User: How does this 69-residue minibinder sit on its target, a Nif11 domain-containing protein from Cyanophyceae?

Target: MTNKNAAQLFKAVQQDQVLKERLKAATDSEAFIRIATLAGYDFTIEELQTELSKMSSEELAAIVNPGVAPRLHIIPR

Starting design: PSEEEMEREVARRLRGYSAREVLEQGAFNIMSYLLRGSDSPESPEDVAREAQMILRVHEKIAERIAAQQ

This is the structural model for those sequences.
Amino acid sequence: MTNKNAAQLFKAVQQDQVLKERLKAATDSEAFIRIATLAGYDFTIEELQTELSKMSSEELAAIVNPGVAPRLHIIPR
Amino acid sequence: PSEEEMEREVARRLRGYSAREVLEQGAFNIMSYLLRGSDSPESPEDVAREAQMILRVHEKIAERIAAQQ
């Protein structure tokens, strides 16, 4: 199993809506870490805090909404 | 709400927590806030700014607890 860290999780939630929704459903830190572990990420909540403290406001905003539109529908123009 | 107001509220709610537990709560609170921010009318930049304030508040409280040990 490839060990993925918190920074990689931040990128994954920008492009994986299922993972994002599962993490949103977490009700506490223990549940959050459990969901991340099941998805292949190996970090503690303390490591998560450390990685968050390193991020710029722009990097954090990308987690909120990267602005990427789905390509599943025909665009009339 | 000011950062000072948030600091008082977080300190009150997390009274009795260890420094580690405060940081754990902070990290979870920030992630929850960021991930739910796409459902918010606030801009991503405003959500990120609030998340950074939440982070600073939890770090300050954790540092105070660790220094008092």

Advisor: The binder's second helix lays Ala27, Phe28, Met31, Leu34 and Leu35 along a largely hydrophobic surface, with Arg36 and Asp39 beside target Lys24. Its third helix covers the region around target Leu60 and Val64. All structures and outcomes here are computed predictions, untested by experiment.

User: What do the binder edits Phe28Asn, Ile30Val and Leu34Lys do together?

Advisor: This variant ranks far worse than the start and has no reliable pose. Originally, binder Phe28 covers target Ala26 through Ser29 and Phe32, binder Ile30 meets target Leu52, and binder Leu34 meets target Leu60, Ile63 and Val64. Polar replacements probably suit these greasy surfaces poorly.

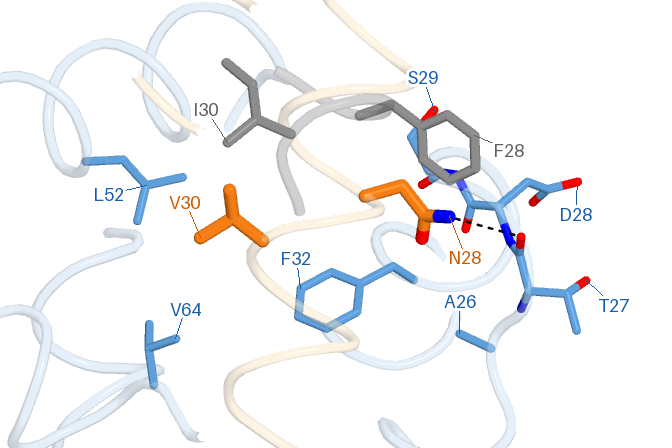
Phe28Asn and Ile30Val near target Phe32 and Leu52, with old side chains gray, new ones orange and target residues blue. In every panel, a dashed line is a polar contact in that particular model; the text counts only contacts that most of the models share.

User: What about Arg36His with Ser38Glu?

Advisor: It ranks better and becomes the running best. Histidine keeps arginine's hydrogen bond to the backbone of target Lys24. Where serine hardly reached the target, glutamate forms salt bridges with target Lys20 and Lys24 and a hydrogen bond to target Gln17. That plausibly outweighs repulsion from nearby target Glu21, although neither edit is tested alone.

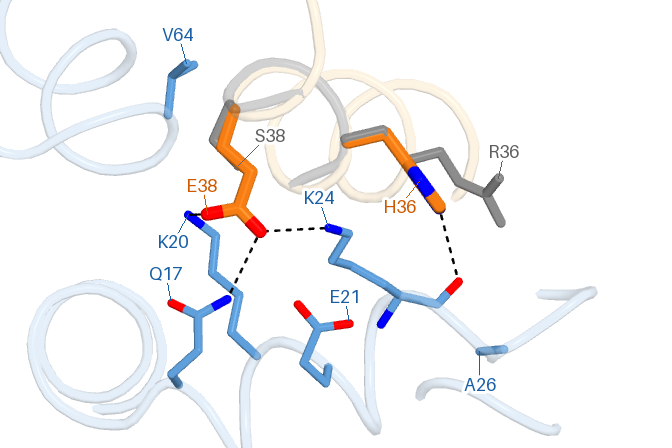
Ser38Glu and Arg36His with target Gln17, Lys20, Glu21 and Lys24.

User: Building on that, Ala27Tyr and Pro44Ile?

Advisor: The pair ranks far worse. Tyrosine gains a hydrogen bond to target Gln49 but loses alanine's contact with target Leu48, while isoleucine keeps proline's partners. Contacts shift elsewhere too, suggesting that added bulk changes how the helices settle.

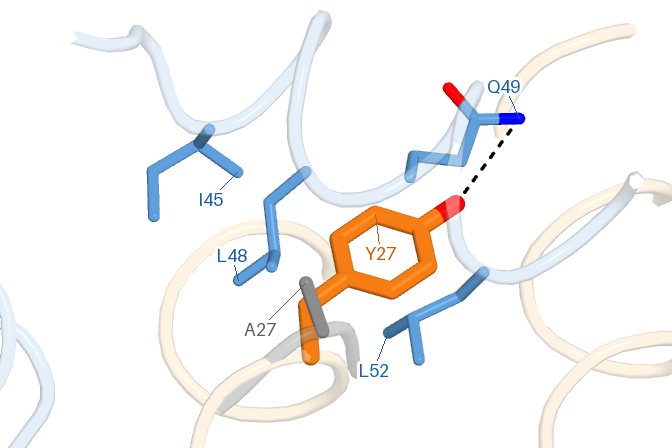
Ala27Tyr with target Ile45, Leu48 and Gln49.

User: And Phe28Asn with Leu35Val?

Advisor: This ranks far worse, with no dependable placement. Binder Leu35 normally nestles among target Val13, Lys20, Leu23 and Lys24. Shortening it while removing the binder's Phe28 ring probably sacrifices too much packing.

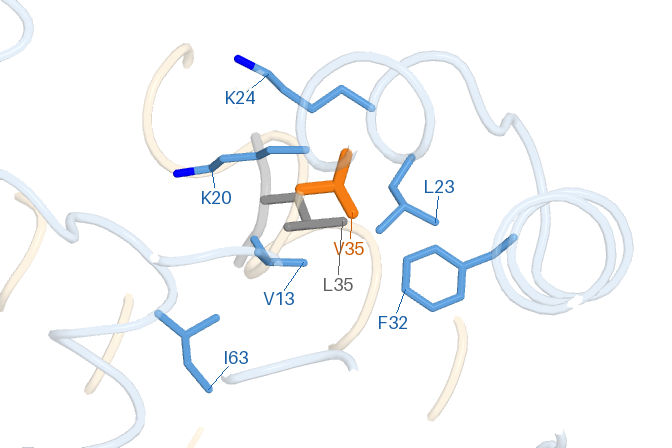
Leu35Val with target Val13, Lys20, Leu23 and Lys24.

User: How do Leu34Met and Asp39Trp fare?

Advisor: They rank far worse, and the pose is uncertain. Tryptophan cannot keep aspartate's salt bridge to target Lys24, and flexible methionine may fill leucine's hydrophobic site less well.

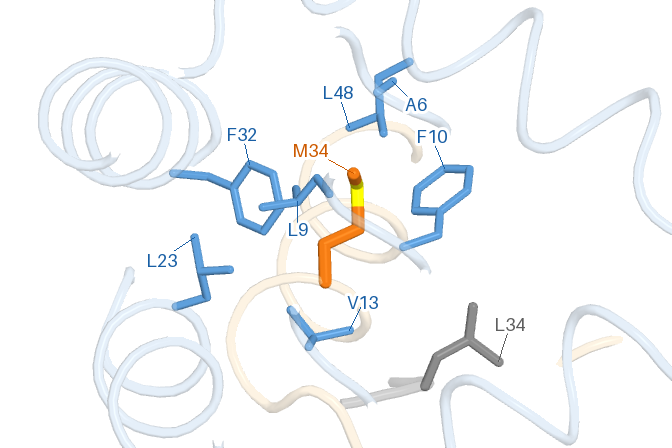
Leu34Met, with the variant laid onto the earlier design's pose, and target Phe10, Val13 and Phe32.

User: What if Leu34Met comes with Leu35Ile?

Advisor: That also ranks far worse, without a trustworthy pose. Both replacements remain hydrophobic, so side-chain shape seems to matter where the leucines meet target Leu60, Ile63, Val13 and Leu23.

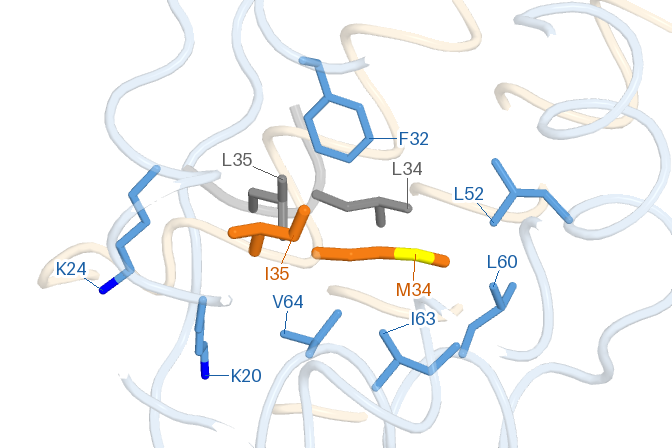
Leu35Ile and Leu34Met with target Lys20, Leu60 and Ile63.

User: Phe28Met and Ala48Ile?

Advisor: The variant ranks far worse. Methionine reaches target Ile45 but gives up the target loop from Ala26 to Asp28. Isoleucine keeps alanine's partners, target Ser57, Leu60 and Ala61, yet binder Ala27 and Leu35 lose contacts. Both the missing ring and crowding could contribute.

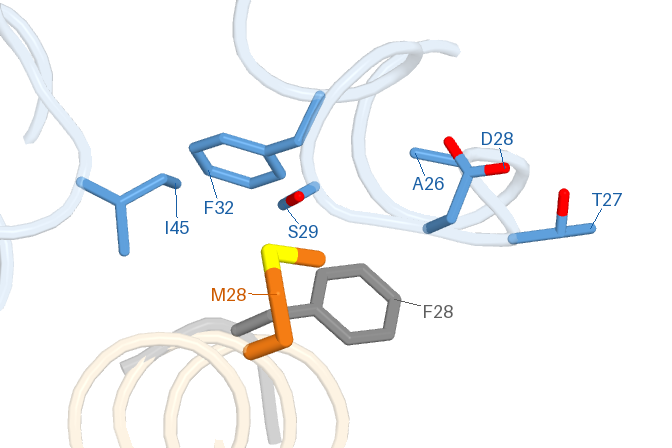
Phe28Met with target Ala26 through Ser29, Phe32 and Ile45.

User: What happens with Glu24Gln and Phe28Tyr?

Advisor: They rank about level with the running best and are not kept. Tyrosine preserves phenylalanine's packing and hydrogen-bonds to the backbone of target Ala26, while glutamine bonds to target Glu46. An aromatic replacement appears tolerated, but the extra bonds bring no evident gain.

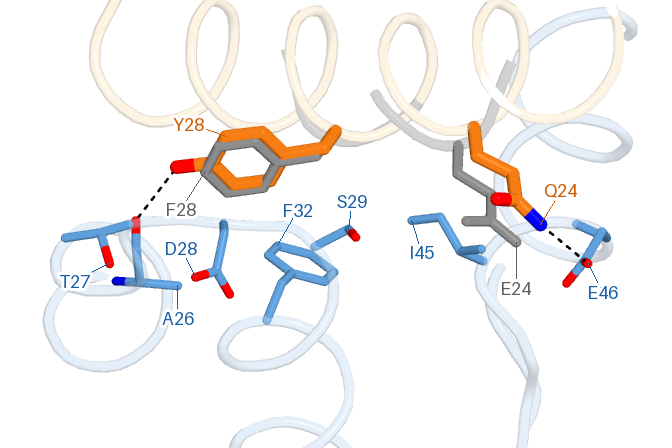
Phe28Tyr and Glu24Gln with target Ala26, Phe32, Ile45 and Glu46.

User: And Glu24Asn, His36Asp and Glu38Ile?

Advisor: Together they rank far worse, leaving the placement unresolved. Isoleucine cannot form glutamate's salt bridges with target Lys20 and Lys24. That is a likely cost, though the other edits also alter residues touching target Ile45 and Lys24.

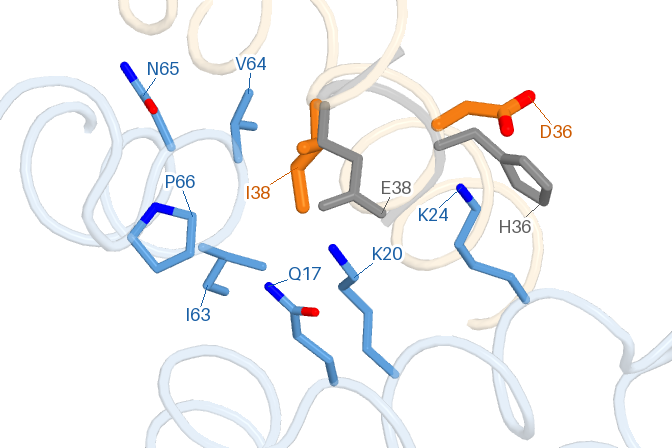
Glu38Ile and His36Asp with target Gln17, Lys20 and Lys24.

User: How about Glu9Ala, Leu23Thr and Glu45Gln?

Advisor: The ranking is essentially unchanged, so the running best stays. Binder position 9 has no lasting target contact, threonine rests against target Gln49, and glutamine removes a negative charge near target Glu58. These effects may be small or may cancel.

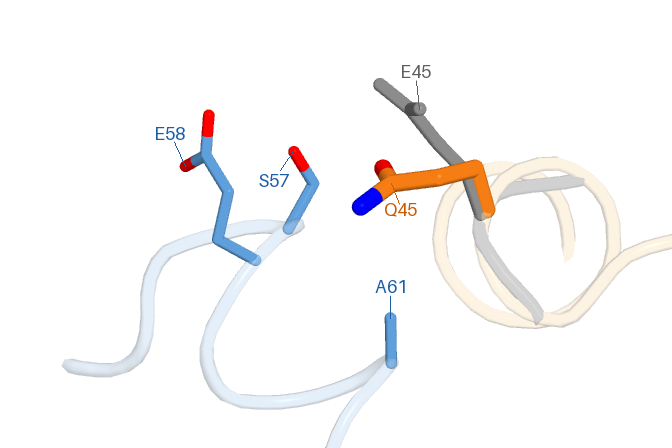
Glu45Gln with target Ser57, Glu58 and Ala61.

User: Phe28Arg with His36Asp?

Advisor: This combination ranks far worse. Arginine hydrogen-bonds to the backbone of target Ala26 but covers less of that patch. Aspartate trades histidine's backbone bond and packing at target Lys24 for a salt bridge. The new polar contacts apparently cannot replace the original fit.

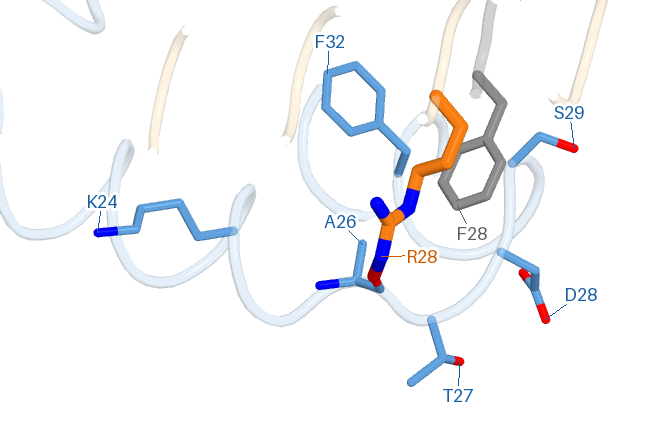
Phe28Arg with target Ala26 through Ser29 and Phe32.

User: What do Phe28Ile, Ala48Tyr and Glu59Ser do?

Advisor: They rank far worse and yield no credible pose. The binder loses its ring against target Phe32 and the glutamate that bonds to target Gln49, while tyrosine may be too large for alanine's space beside target Leu60.

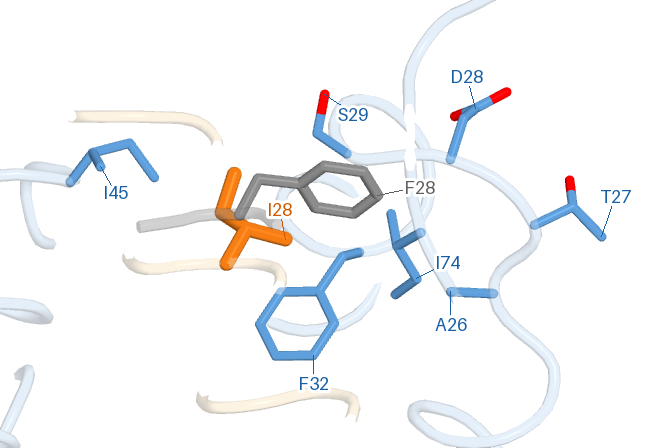
Phe28Ile with target Ala26 through Ser29 and Phe32.

User: And Met31Phe with Glu38Ser?

Advisor: It ranks far worse. Binder Met31 sits among target Phe10, Phe32, Leu48 and Leu52; phenylalanine exchanges target Leu48 for Ile63. Serine gives up the salt bridges to target Lys20 and Lys24, so the rigid ring cannot be singled out.

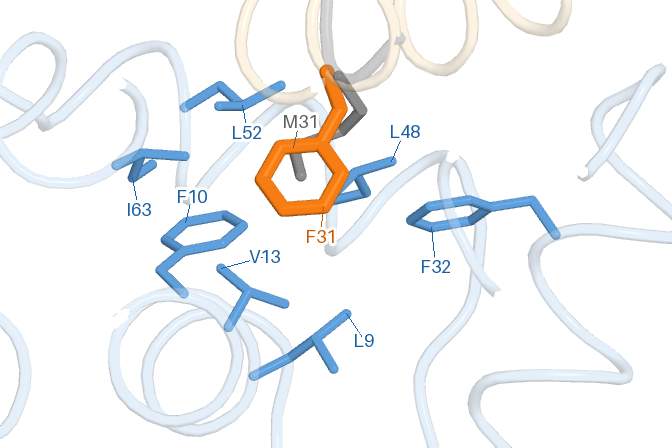
Met31Phe with target Phe10, Phe32, Leu48, Leu52 and Ile63.

User: What about Glu4Ala, Ile30Ala and Asp46Glu?

Advisor: This variant ranks better, and all three edits carry forward. Binder positions 4 and 46 make no persistent target contact. Shrinking binder Ile30 removes its contact with target Leu52, which binder Leu55 picks up, while binder Ala27, Leu34 and Leu35 shed some packing. The contacts do not explain the gain.

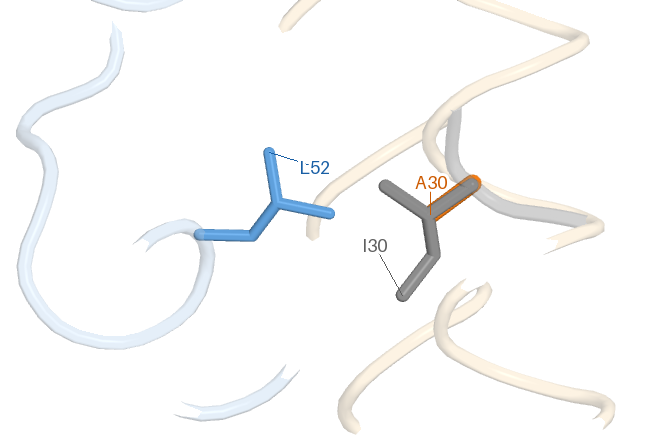
Ile30Ala with target Leu52.

User: Asp39Glu and Glu45Asp?

Advisor: These rank worse than the new running best. Binder position 39 keeps its salt bridge to target Lys24, and binder position 45 still only grazes target Ala61. Binder Glu38 loses packing against target Lys20, hinting that side-chain length matters even when charge is conserved.

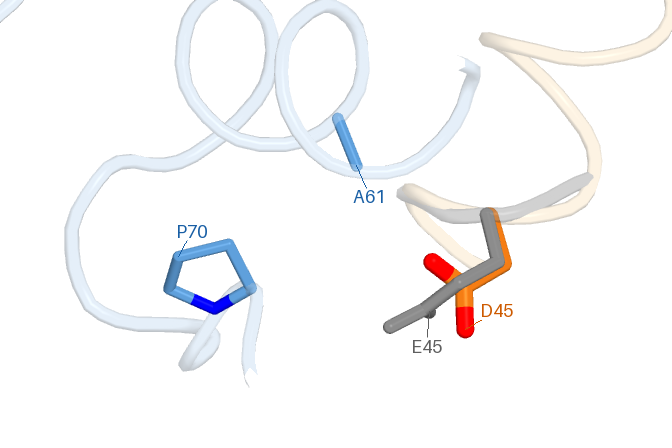
Glu45Asp with target Ala61 and Pro70.

User: How do Glu24Lys, Ala27His and His36Glu compare?

Advisor: They rank far worse. Lysine gains a salt bridge to target Glu30, and the new histidine hydrogen-bonds to target Gln49 and the backbone of target Ile45. However, glutamate loses the backbone bond to target Lys24. That loss, or bulk at binder position 27, may outweigh the additions.

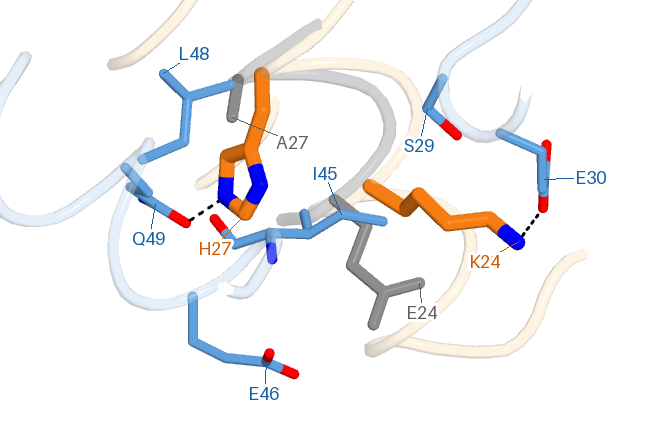
Ala27His and Glu24Lys with target Glu30, Ile45 and Gln49.

User: Leu35Tyr with Ala48Gln?

Advisor: The pair ranks far worse and cannot be placed reliably. Both edits enlarge residues already touching the target, leucine at target Val13, Lys20 and Leu23, and alanine at target Ser57, Leu60 and Ala61. Crowding is a plausible cause.

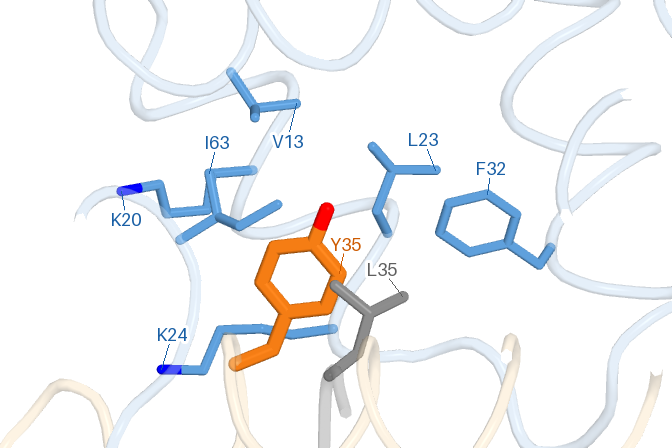
Leu35Tyr with target Val13, Lys20 and Leu23.

User: And Leu23Ser with Glu45Gln?

Advisor: This ranks better and takes over as the running best. Before and after, these positions only brush target Gln49 and Ala61, respectively. Removing a peripheral hydrophobic group and a negative charge might help, but the contacts offer no clear reason.

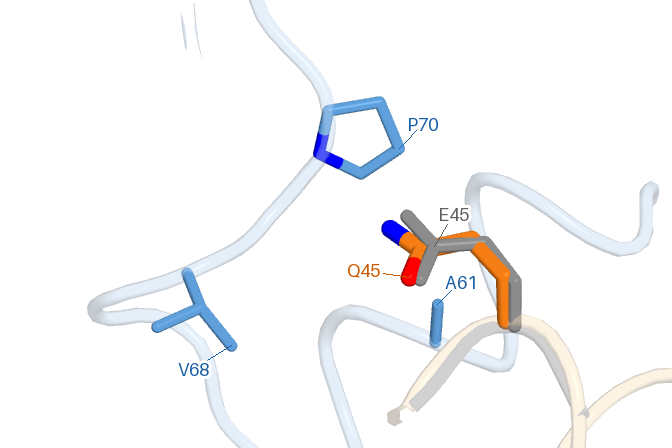
Glu45Gln with target Ala61, Val68 and Pro70.

User: What about Arg20Ser and Ala48Arg?

Advisor: The variant ranks far worse. Serine loses the salt bridge to target Glu46. The new arginine bonds to the backbones of target Leu52 and Met55, but binder Met31, Leu34 and Glu38 lose contacts with target Leu52, Leu60 and Gln17, respectively. Its bulk may disturb the wider interface.

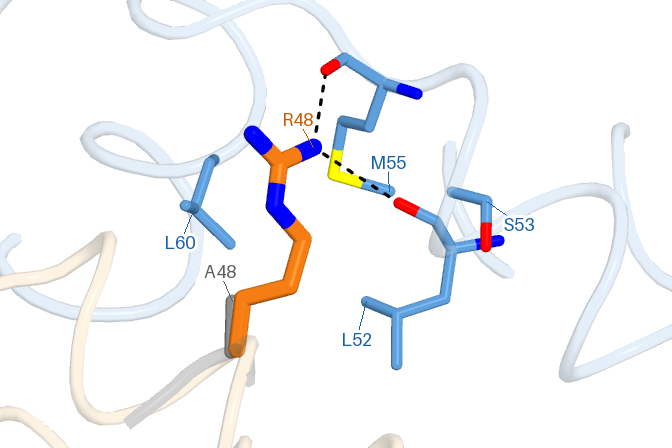
Ala48Arg, with the old binder laid onto the new pose, and target Leu52, Met55 and Leu60.

User: Which design is best overall?

Advisor: The one carrying Glu4Ala, Leu23Ser, Ile30Ala, Arg36His, Ser38Glu, Glu45Gln and Asp46Glu. It ranks far better than the start, and its interface is predicted with confidence.

Its sequence: PSEAEMEREVARRLRGYSAREVSEQGAFNAMSYLLHGEDSPESPQEVAREAQMILRVHEKIAERIAAQQ

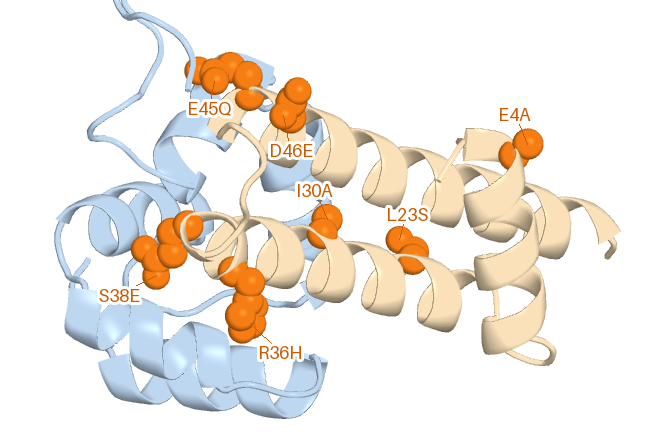
The whole final complex, with the target pale blue, the binder pale orange and side chains that differ from the start as orange spheres.

User: What does this target want from a binder?

Advisor: Because edits come in groups, individual preferences are inferences. The predictions favor a hydrophobic binder face with an aromatic ring at 28 against target Phe32 and its neighboring loop, methionine at 31, and leucines at 34 and 35. Small alanines suit binder positions 27 and 48, which lie against target helices.

At the edges, they favor binder Glu38 and Asp39 by the target's Lys20 and Lys24 patch, binder His36 bonding to the backbone of target Lys24, and binder Arg20 paired with target Glu46. Binder positions 23, 30 and 45 allow some change.

They disfavor variants that enlarge those alanines, replace the central leucines, remove the aromatic ring or put an acid at binder position 36. New hydrogen bonds and salt bridges do not appear to compensate for disturbing that fit.